The starting design is a 126-residue nanobody that lies against the helices of an HxlR family transcriptional regulator from Actinomycetes, mainly through its long CDR3 loop.

Target sequence: MSPVIQVPVTRADRDTCDVSGVLSRVGEKWSVLILALLAERPYGFNELDRAVEGLSRRILTRTLRLLEADGLIEREVTETPARVEYRITGLGRSLLPLVLAIGRWAVEHAGEIAAAQARFTDAGRASHEG

Starting nanobody: EVQLVESGGGLVQPGGSLRLSCAASGRTSSIKSMAWFRQAPGQEREFVAGINLKSGDILYADSVRGRFTNSRDNSKNTLYLQMNSLRAEDTAVYYCAALFLSFRRPLRRAILYSYWGQGTLVTVSS

Structure prediction before any mutation:
Amino acid sequence: MSPVIQVPVTRADRDTCDVSGVLSRVGEKWSVLILALLAERPYGFNELDRAVEGLSRRILTRTLRLLEADGLIEREVTETPARVEYRITGLGRSLLPLVLAIGRWAVEHAGEIAAAQARFTDAGRASHEG
Amino acid sequence: EVQLVESGGGLVQPGGSLRLSCAASGRTSSIKSMAWFRQAPGQEREFVAGINLKSGDILYADSVRGRFTNSRDNSKNTLYLQMNSLRAEDTAVYYCAALFLSFRRPLRRAILYSYWGQGTLVTVSS
Repeated sequence: MSPVIQVPVTRADRDTCDVSGVLSRVGEKWSVLILALLAERPYGFNELDRAVEGLSRRILTRTLRLLEADGLIEREVTETPARVEYRITGLGRSLLPLVLAIGRWAVEHAGEIAAAQARFTDAGRASHEG
Repeated sequence: EVQLVESGGGLVQPGGSLRLSCAASGRTSSIKSMAWFRQAPGQEREFVAGINLKSGDILYADSVRGRFTNSRDNSKNTLYLQMNSLRAEDTAVYYCAALFLSFRRPLRRAILYSYWGQGTLVTVSS
């Protein structure tokens, strides 16, 4: 049995494969939330800002830029009236079920993960109180 | 693990009423929204009504607004769908679904929901 990606990964492998950027999107909370919203319908910037609790405009701008750069969303500009909307691409739609599955895994194992984190923190403390 | 179990489906005449229940069990604190979807033969799953569990915001499909009411019992982790003035086009298998992503309003797309019940059949026929 072997994994899909063999290790070690050489520098040449990294240069010819654009996987690292997409994997960052998969693990990034704001990217998942934005993709989920855009799967419903196109949204303007202010609509996205209002739809997600705790999402700053600075982070939203960065997230949208990264998603657009990876081809997962596209930016549409109209001129009458002047406005900008974002929409999910076919590529973005194909990725979305995968990222949702990872999120579900994390939710299902949250207790085990929290317990492991607590043990790690306690083991790292200088005092024995932890 | 979240489990959703629907109940309350059945046969009813046009103009009649039914009340569907969805009992959630397991790691229910992970659920951020719940919704009802329905699927008629040969059709895709259609959003019916949803509720965001933190904000309490409720969203209805236009086709059921004014006839269907979402409510829930927080103490029992149960979502209800009161269906009044039923019509033949309401005939479908009704599914309860749950979403773990946190938004201010429920989402309408079935693909976004991670947990699903087995469904309960509602037949409206004269």

Numbering runs sequentially along each chain, without an antibody scheme. The binder's L101, F103 and L112 cover a nonpolar patch that includes target L33, A36, L37 and L96, while binder F100 and Y115 rest on the helix carrying target R104. From CDR2, binder K54 forms a salt bridge with target E53. All structures and binding outcomes here are a model's predictions, and none was measured.

## Variant 1

Problem: Binder F100, in CDR3, lies against target G103, R104 and V107. How does F100D compare with the starting design?

Solution: It is disfavored by the calculation, so the starting design remains the running best. The model cannot place the variant reliably. Aspartate probably cannot replace a broad ring covering the helix surface left open by target G103.

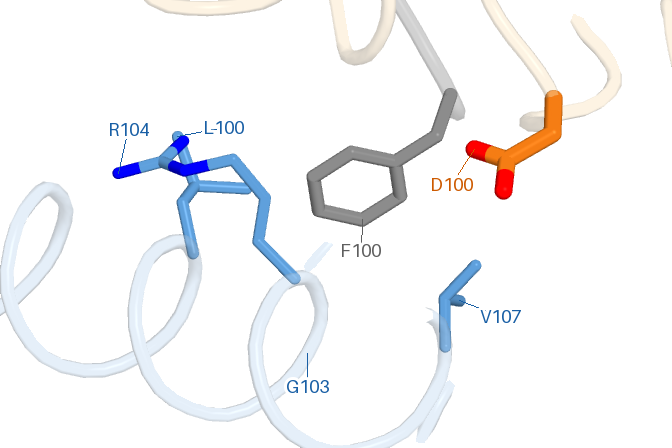
F100D with target L100, G103, R104 and V107, showing the old side chain in gray, the new in orange and target residues in blue. Dashes in these pictures mark polar contacts in a single prediction; the text follows the consensus of the predictions, so the two can differ.

## Variant 2

Problem: At the end of CDR3, binder Y115 touches target R104. What does Y115W do?

Solution: Predicted affinity is far higher, and this becomes the running best. W115 keeps the contact with target R104, reaches V107 and hydrogen bonds to E108. The larger indole likely helps by covering more helix while offering its NH to the glutamate.

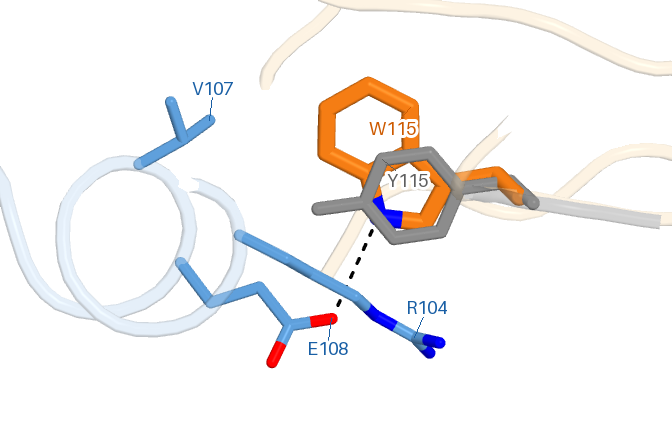
Y115W beside target R104, V107 and E108.

## Variant 3

Problem: Binder K54 pairs with target E53, and binder F100 now touches target L100, G103, R104 and V107. What follows from K54N with F100D?

Solution: The variant scores far below the running best and is dropped. No dependable arrangement emerges. Losing both a charge pair and an aromatic contact is a plausible cause, though the share due to K54N is unknown.

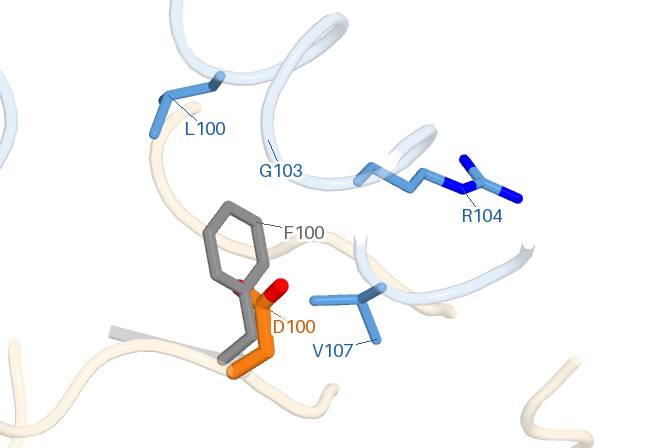
F100D, with the variant overlaid on the earlier design's pose, near target L100, G103, R104 and V107.

## Variant 4

Problem: Binder F100 covers the helix around target G103, while binder S102 grazes target L33. How do F100H and S102D fare together?

Solution: By the model, this pair is much less likely to bind, and it is not kept. H100 retains target G103, R104 and V107 but loses L100. Binder D102 has no stable contact, and binder F103 leaves target V52. The smaller, more polar histidine may suit this surface poorly, but neither mutation is isolated.

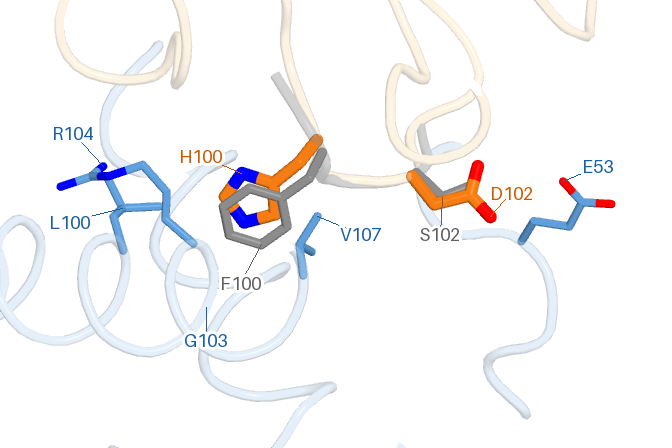
F100H and S102D with target E53, L100, G103, R104 and V107.

## Variant 5

Problem: In CDR3, binder L101 contacts target L33 and L100, and binder L107 leans on target E40. What is the effect of L101D with L107F?

Solution: The calculation strongly disfavors the pair, leaving the running best unchanged. The binder's placement is uncertain. Burying a carboxylate between two leucines would be costly, although L107F could also contribute.

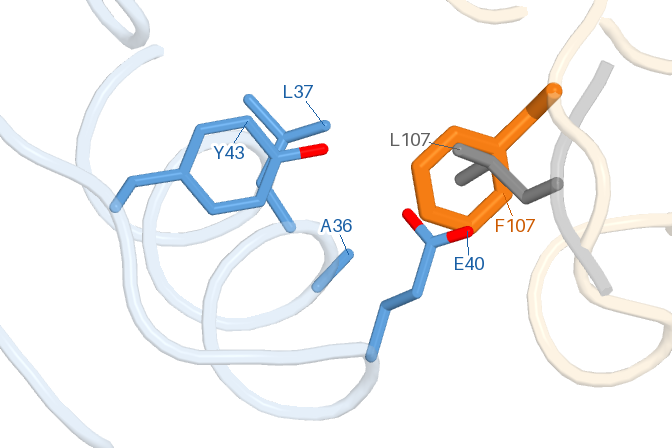
L107F among target A36, L37, E40 and Y43.

## Variant 6

Problem: Binder N52, in CDR2, has no consistent partner on the target. What happens with N52R?

Solution: It scores about level with the running best and is not adopted. R52 forms a salt bridge with target E53, and binder R104 gains a backbone hydrogen bond with target A51, but binder F100 loses touch with target R104. These shifts may cancel, and exposed salt bridges often add little because water competes for both charges.

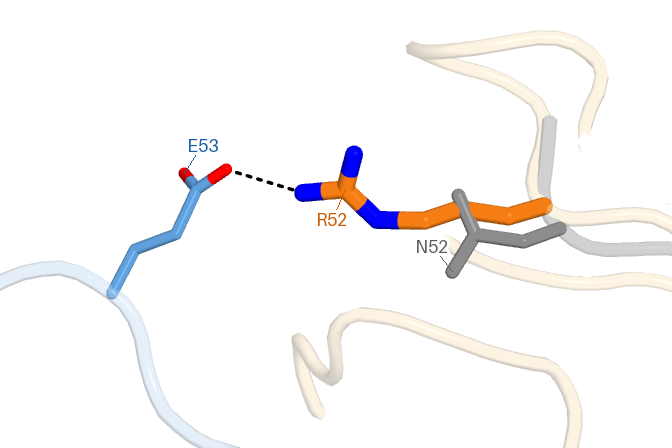
N52R and target E53.

## Variant 7

Problem: Binder R27, in CDR1, brushes target V107, E108, A110 and G111. Binder L107 and L112 touch target E40 and A36, respectively. How does combining R27G, L107F and L112Y turn out?

Solution: Predicted affinity is far lower, and all three are discarded. F107 meets target A36, L37 and E40, Y112 meets target A39, E40, L96 and L100, and G27 has no lasting contact. Binder F103, R109 and W115 each lose a packing partner. The bulkier rings may displace their neighbors, though glycine could also loosen CDR1.

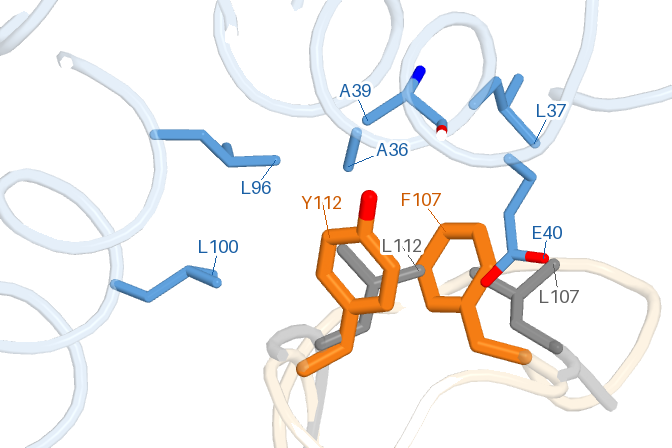
L112Y and L107F against target A36, L37, A39, E40, L96 and L100.

## Variant 8

Problem: Binder F103, in CDR3, spans target L33, A36, L37 and V52, while binder N52 lacks a regular contact. What comes of N52R with F103V?

Solution: The pair is favored by the calculation and becomes the running best. V103 touches only target L37, R52 has no steady partner here, and binder R104 gains a backbone hydrogen bond with target A51. Since N52R alone made little difference, F103V probably matters, alone or in combination. A smaller side chain may let the loop settle more comfortably despite touching less.

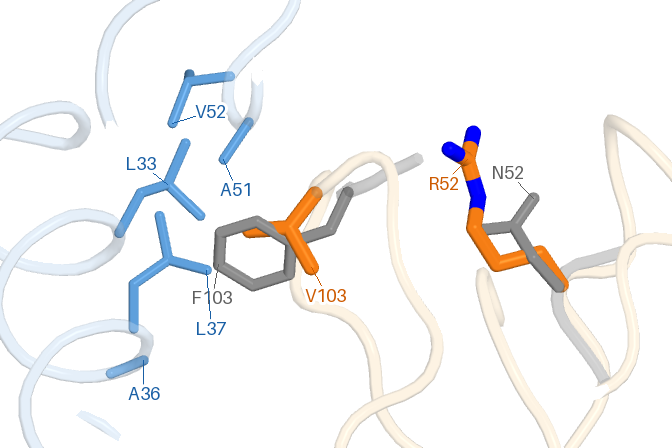
F103V and N52R with target L33, A36, L37, A51 and V52.

## Variant 9

Problem: Within CDR3, binder S102 skims target L33, binder R109 packs against and hydrogen bonds with target E40, and binder A110 has no stable contact. What do S102D, R109G and A110P do together?

Solution: The variant scores above the running best and replaces it. D102 lightly touches target L33 and V52, G109 keeps the backbone hydrogen bond to target E40, and P110 has no regular partner. Binder R105 no longer sits near the similarly charged target R41. Reduced repulsion, or a turn better shaped by glycine and proline, could explain the gain, but no single mutation can be credited.

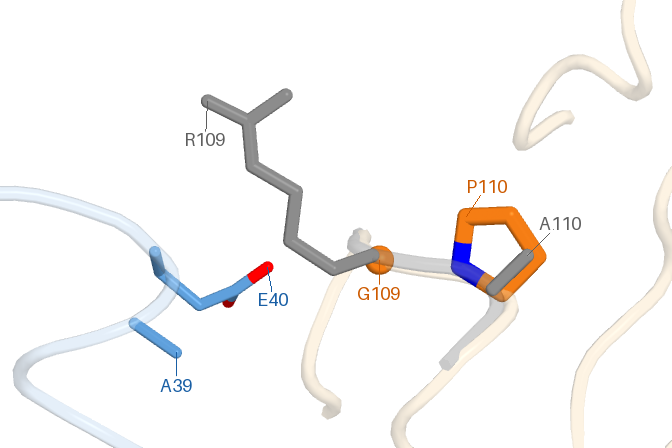
R109G and A110P near target A39 and E40.

## Variant 10

Problem: Binder W115 rests on target R104 and V107 and hydrogen bonds to E108. How does the reversal W115Y fare in the present loop?

Solution: The model finds it far less likely to bind, so W115 stays. Y115 holds only target V107, while binder R27 picks up target G111. This supports the inference that the indole's reach and hydrogen bond matter.

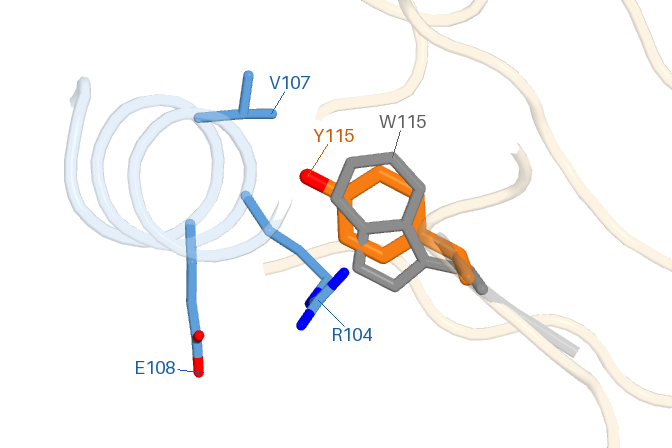
W115Y alongside target R104, V107 and E108.

## Variant 11

Problem: Binder D102 grazes target L33 and V52. Binder R104, also in CDR3, hydrogen bonds to the backbones of target R50 and A51 and lies against A51. What results from D102W with R104E?

Solution: The pair scores far below the running best and is set aside. W102 only brushes target L33 and E53. E104 keeps the target A51 contacts but loses the bond to R50 and sits near E53, while binder R105 again approaches target R41. Repulsion and the lost bond are likely causes, though the tryptophan's bulk may contribute.

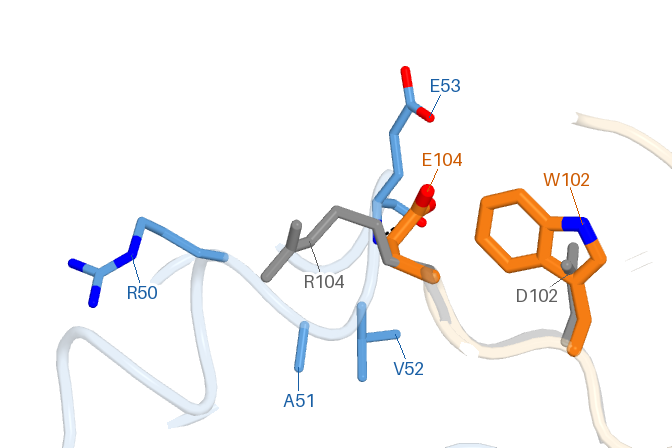
R104E and D102W by target R50, A51, V52 and E53.

## Variant 12

Problem: Binder K54 forms a salt bridge with target E53, as binder R52 now does, and the backbone of binder G109 bonds to target E40. What is the effect of K54M with G109E?

Solution: Predicted affinity is about unchanged, and neither mutation is kept. Both salt bridges disappear. E109 retains the backbone bond and contacts target E40 despite their like charges, and binder V2 gains a backbone hydrogen bond to target E108. The bridges seem dispensable, unless the new contacts offset their loss.

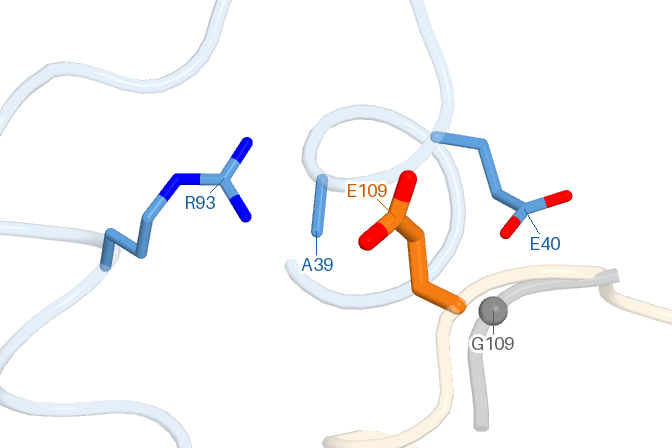
G109E with target A39, E40 and R93.

## Variant 13

Problem: Binder R104 touches target A51 and bonds to the backbone there and at R50. What does R104K change?

Solution: The calculation has no clear preference, so the running best stands. K104 preserves both hydrogen bonds and lies against target R50, A51 and E53. Lysine, also long and positively charged, apparently does the same job as arginine.

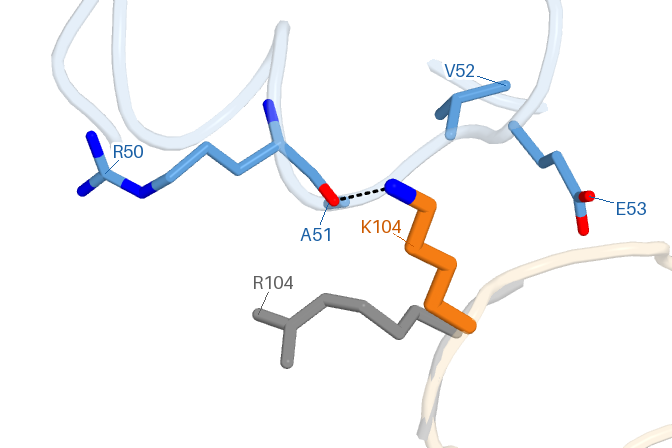
R104K beside target R50, A51, V52 and E53.

## Variant 14

Problem: Binder L99, early in CDR3, has no persistent target contact, while binder R104 engages target R50 and A51. How do L99T and R104K fare together?

Solution: Predicted affinity is higher, and both mutations enter the running best. K104 makes the same contacts as in the previous variant, T99 has no steady partner, and binder R27 settles against target A110. Because R104K alone was neutral, L99T or the combination appears responsible. The contacts do not clearly explain why.

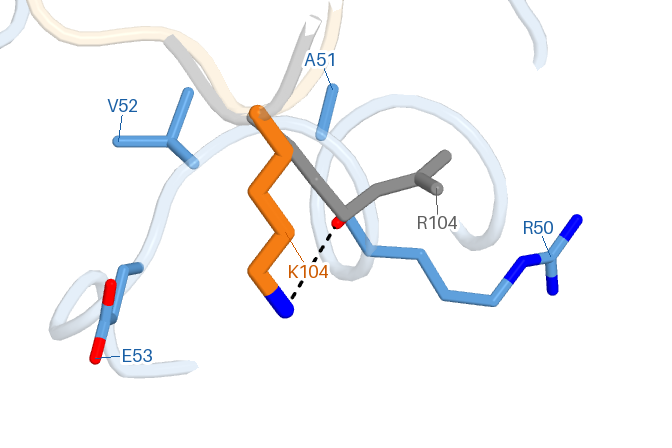
R104K with target R50, A51, V52 and E53.

## Variant 15

Problem: Binder R27 reaches from CDR1 to target A110. What happens with R27S?

Solution: By the model, the variant is about as likely to bind, and R27 is retained. S27 only skims target V107 and E108, suggesting that the arginine's peripheral contact contributes little.

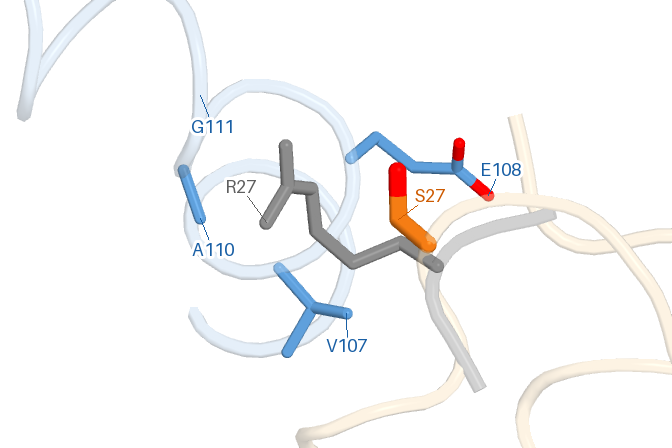
R27S near target V107, E108, A110 and G111.

## Variant 16

Problem: Binder V103 touches target L37, and binder W115 covers target R104, V107 and E108, hydrogen bonding to that glutamate. What follows from V103F with W115Y?

Solution: The pair is strongly disfavored by the calculation and is not carried forward. F103 again spans target L33, A36, L37 and V52, while Y115 touches only target R104. Binder D102 comes near the negative target E53, and binder S114 gains a backbone hydrogen bond to target R104. W115Y alone was very costly earlier and could account for the drop, leaving the role of V103F unresolved.

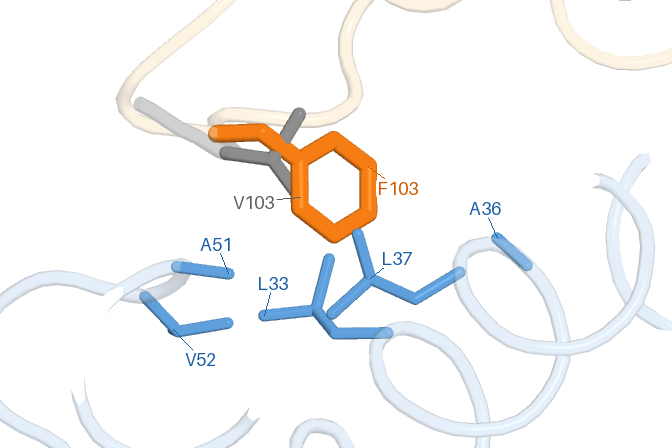
V103F among target L33, A36, L37, A51 and V52.

## What this target wants

The overall best is variant 14, which carries N52R, L99T, S102D, F103V, R104K, R109G, A110P and Y115W. Its predicted affinity is far higher than the starting design's, and its interface is modelled with confidence.

Final nanobody: EVQLVESGGGLVQPGGSLRLSCAASGRTSSIKSMAWFRQAPGQEREFVAGIRLKSGDILYADSVRGRFTNSRDNSKNTLYLQMNSLRAEDTAVYYCAATFLDVKRPLRGPILYSWWGQGTLVTVSS

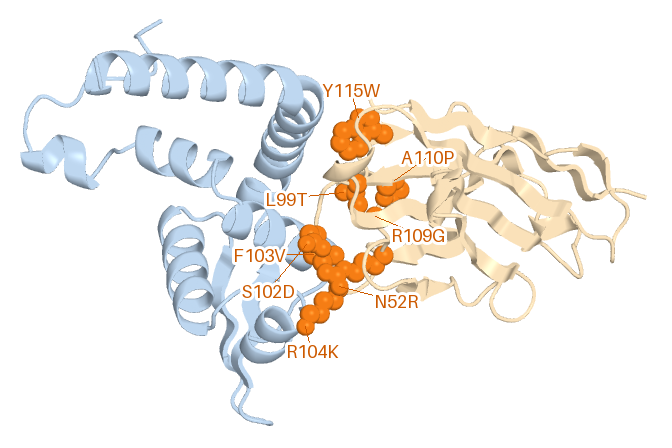
The final complex, with the target in pale blue, the binder in pale orange and side chains that differ from the start as orange spheres.

The predictions favor an interface carried by CDR3. The clearest preference is tryptophan at binder position 115, covering target R104 and V107 and bonding to E108. They also favor phenylalanine at binder position 100 and, on less direct evidence, leucine at 101 and a compact valine at 103 for the nonpolar patch around target L33 and L37.

At the polar edges, either lysine or arginine suits binder position 104, where it bonds to the target backbone near E53. Binder position 109 holds target E40 through its backbone and appears to accept varied side chains. The CDR2 salt bridges and the CDR1 contact seem secondary.

The predictions argue against aspartate at binder position 100 and tyrosine at 115. Histidine at 100, acidic residues at 101 or 104, and larger rings at 102, 107 or 112 also look best avoided, although each was disfavored only alongside other mutations.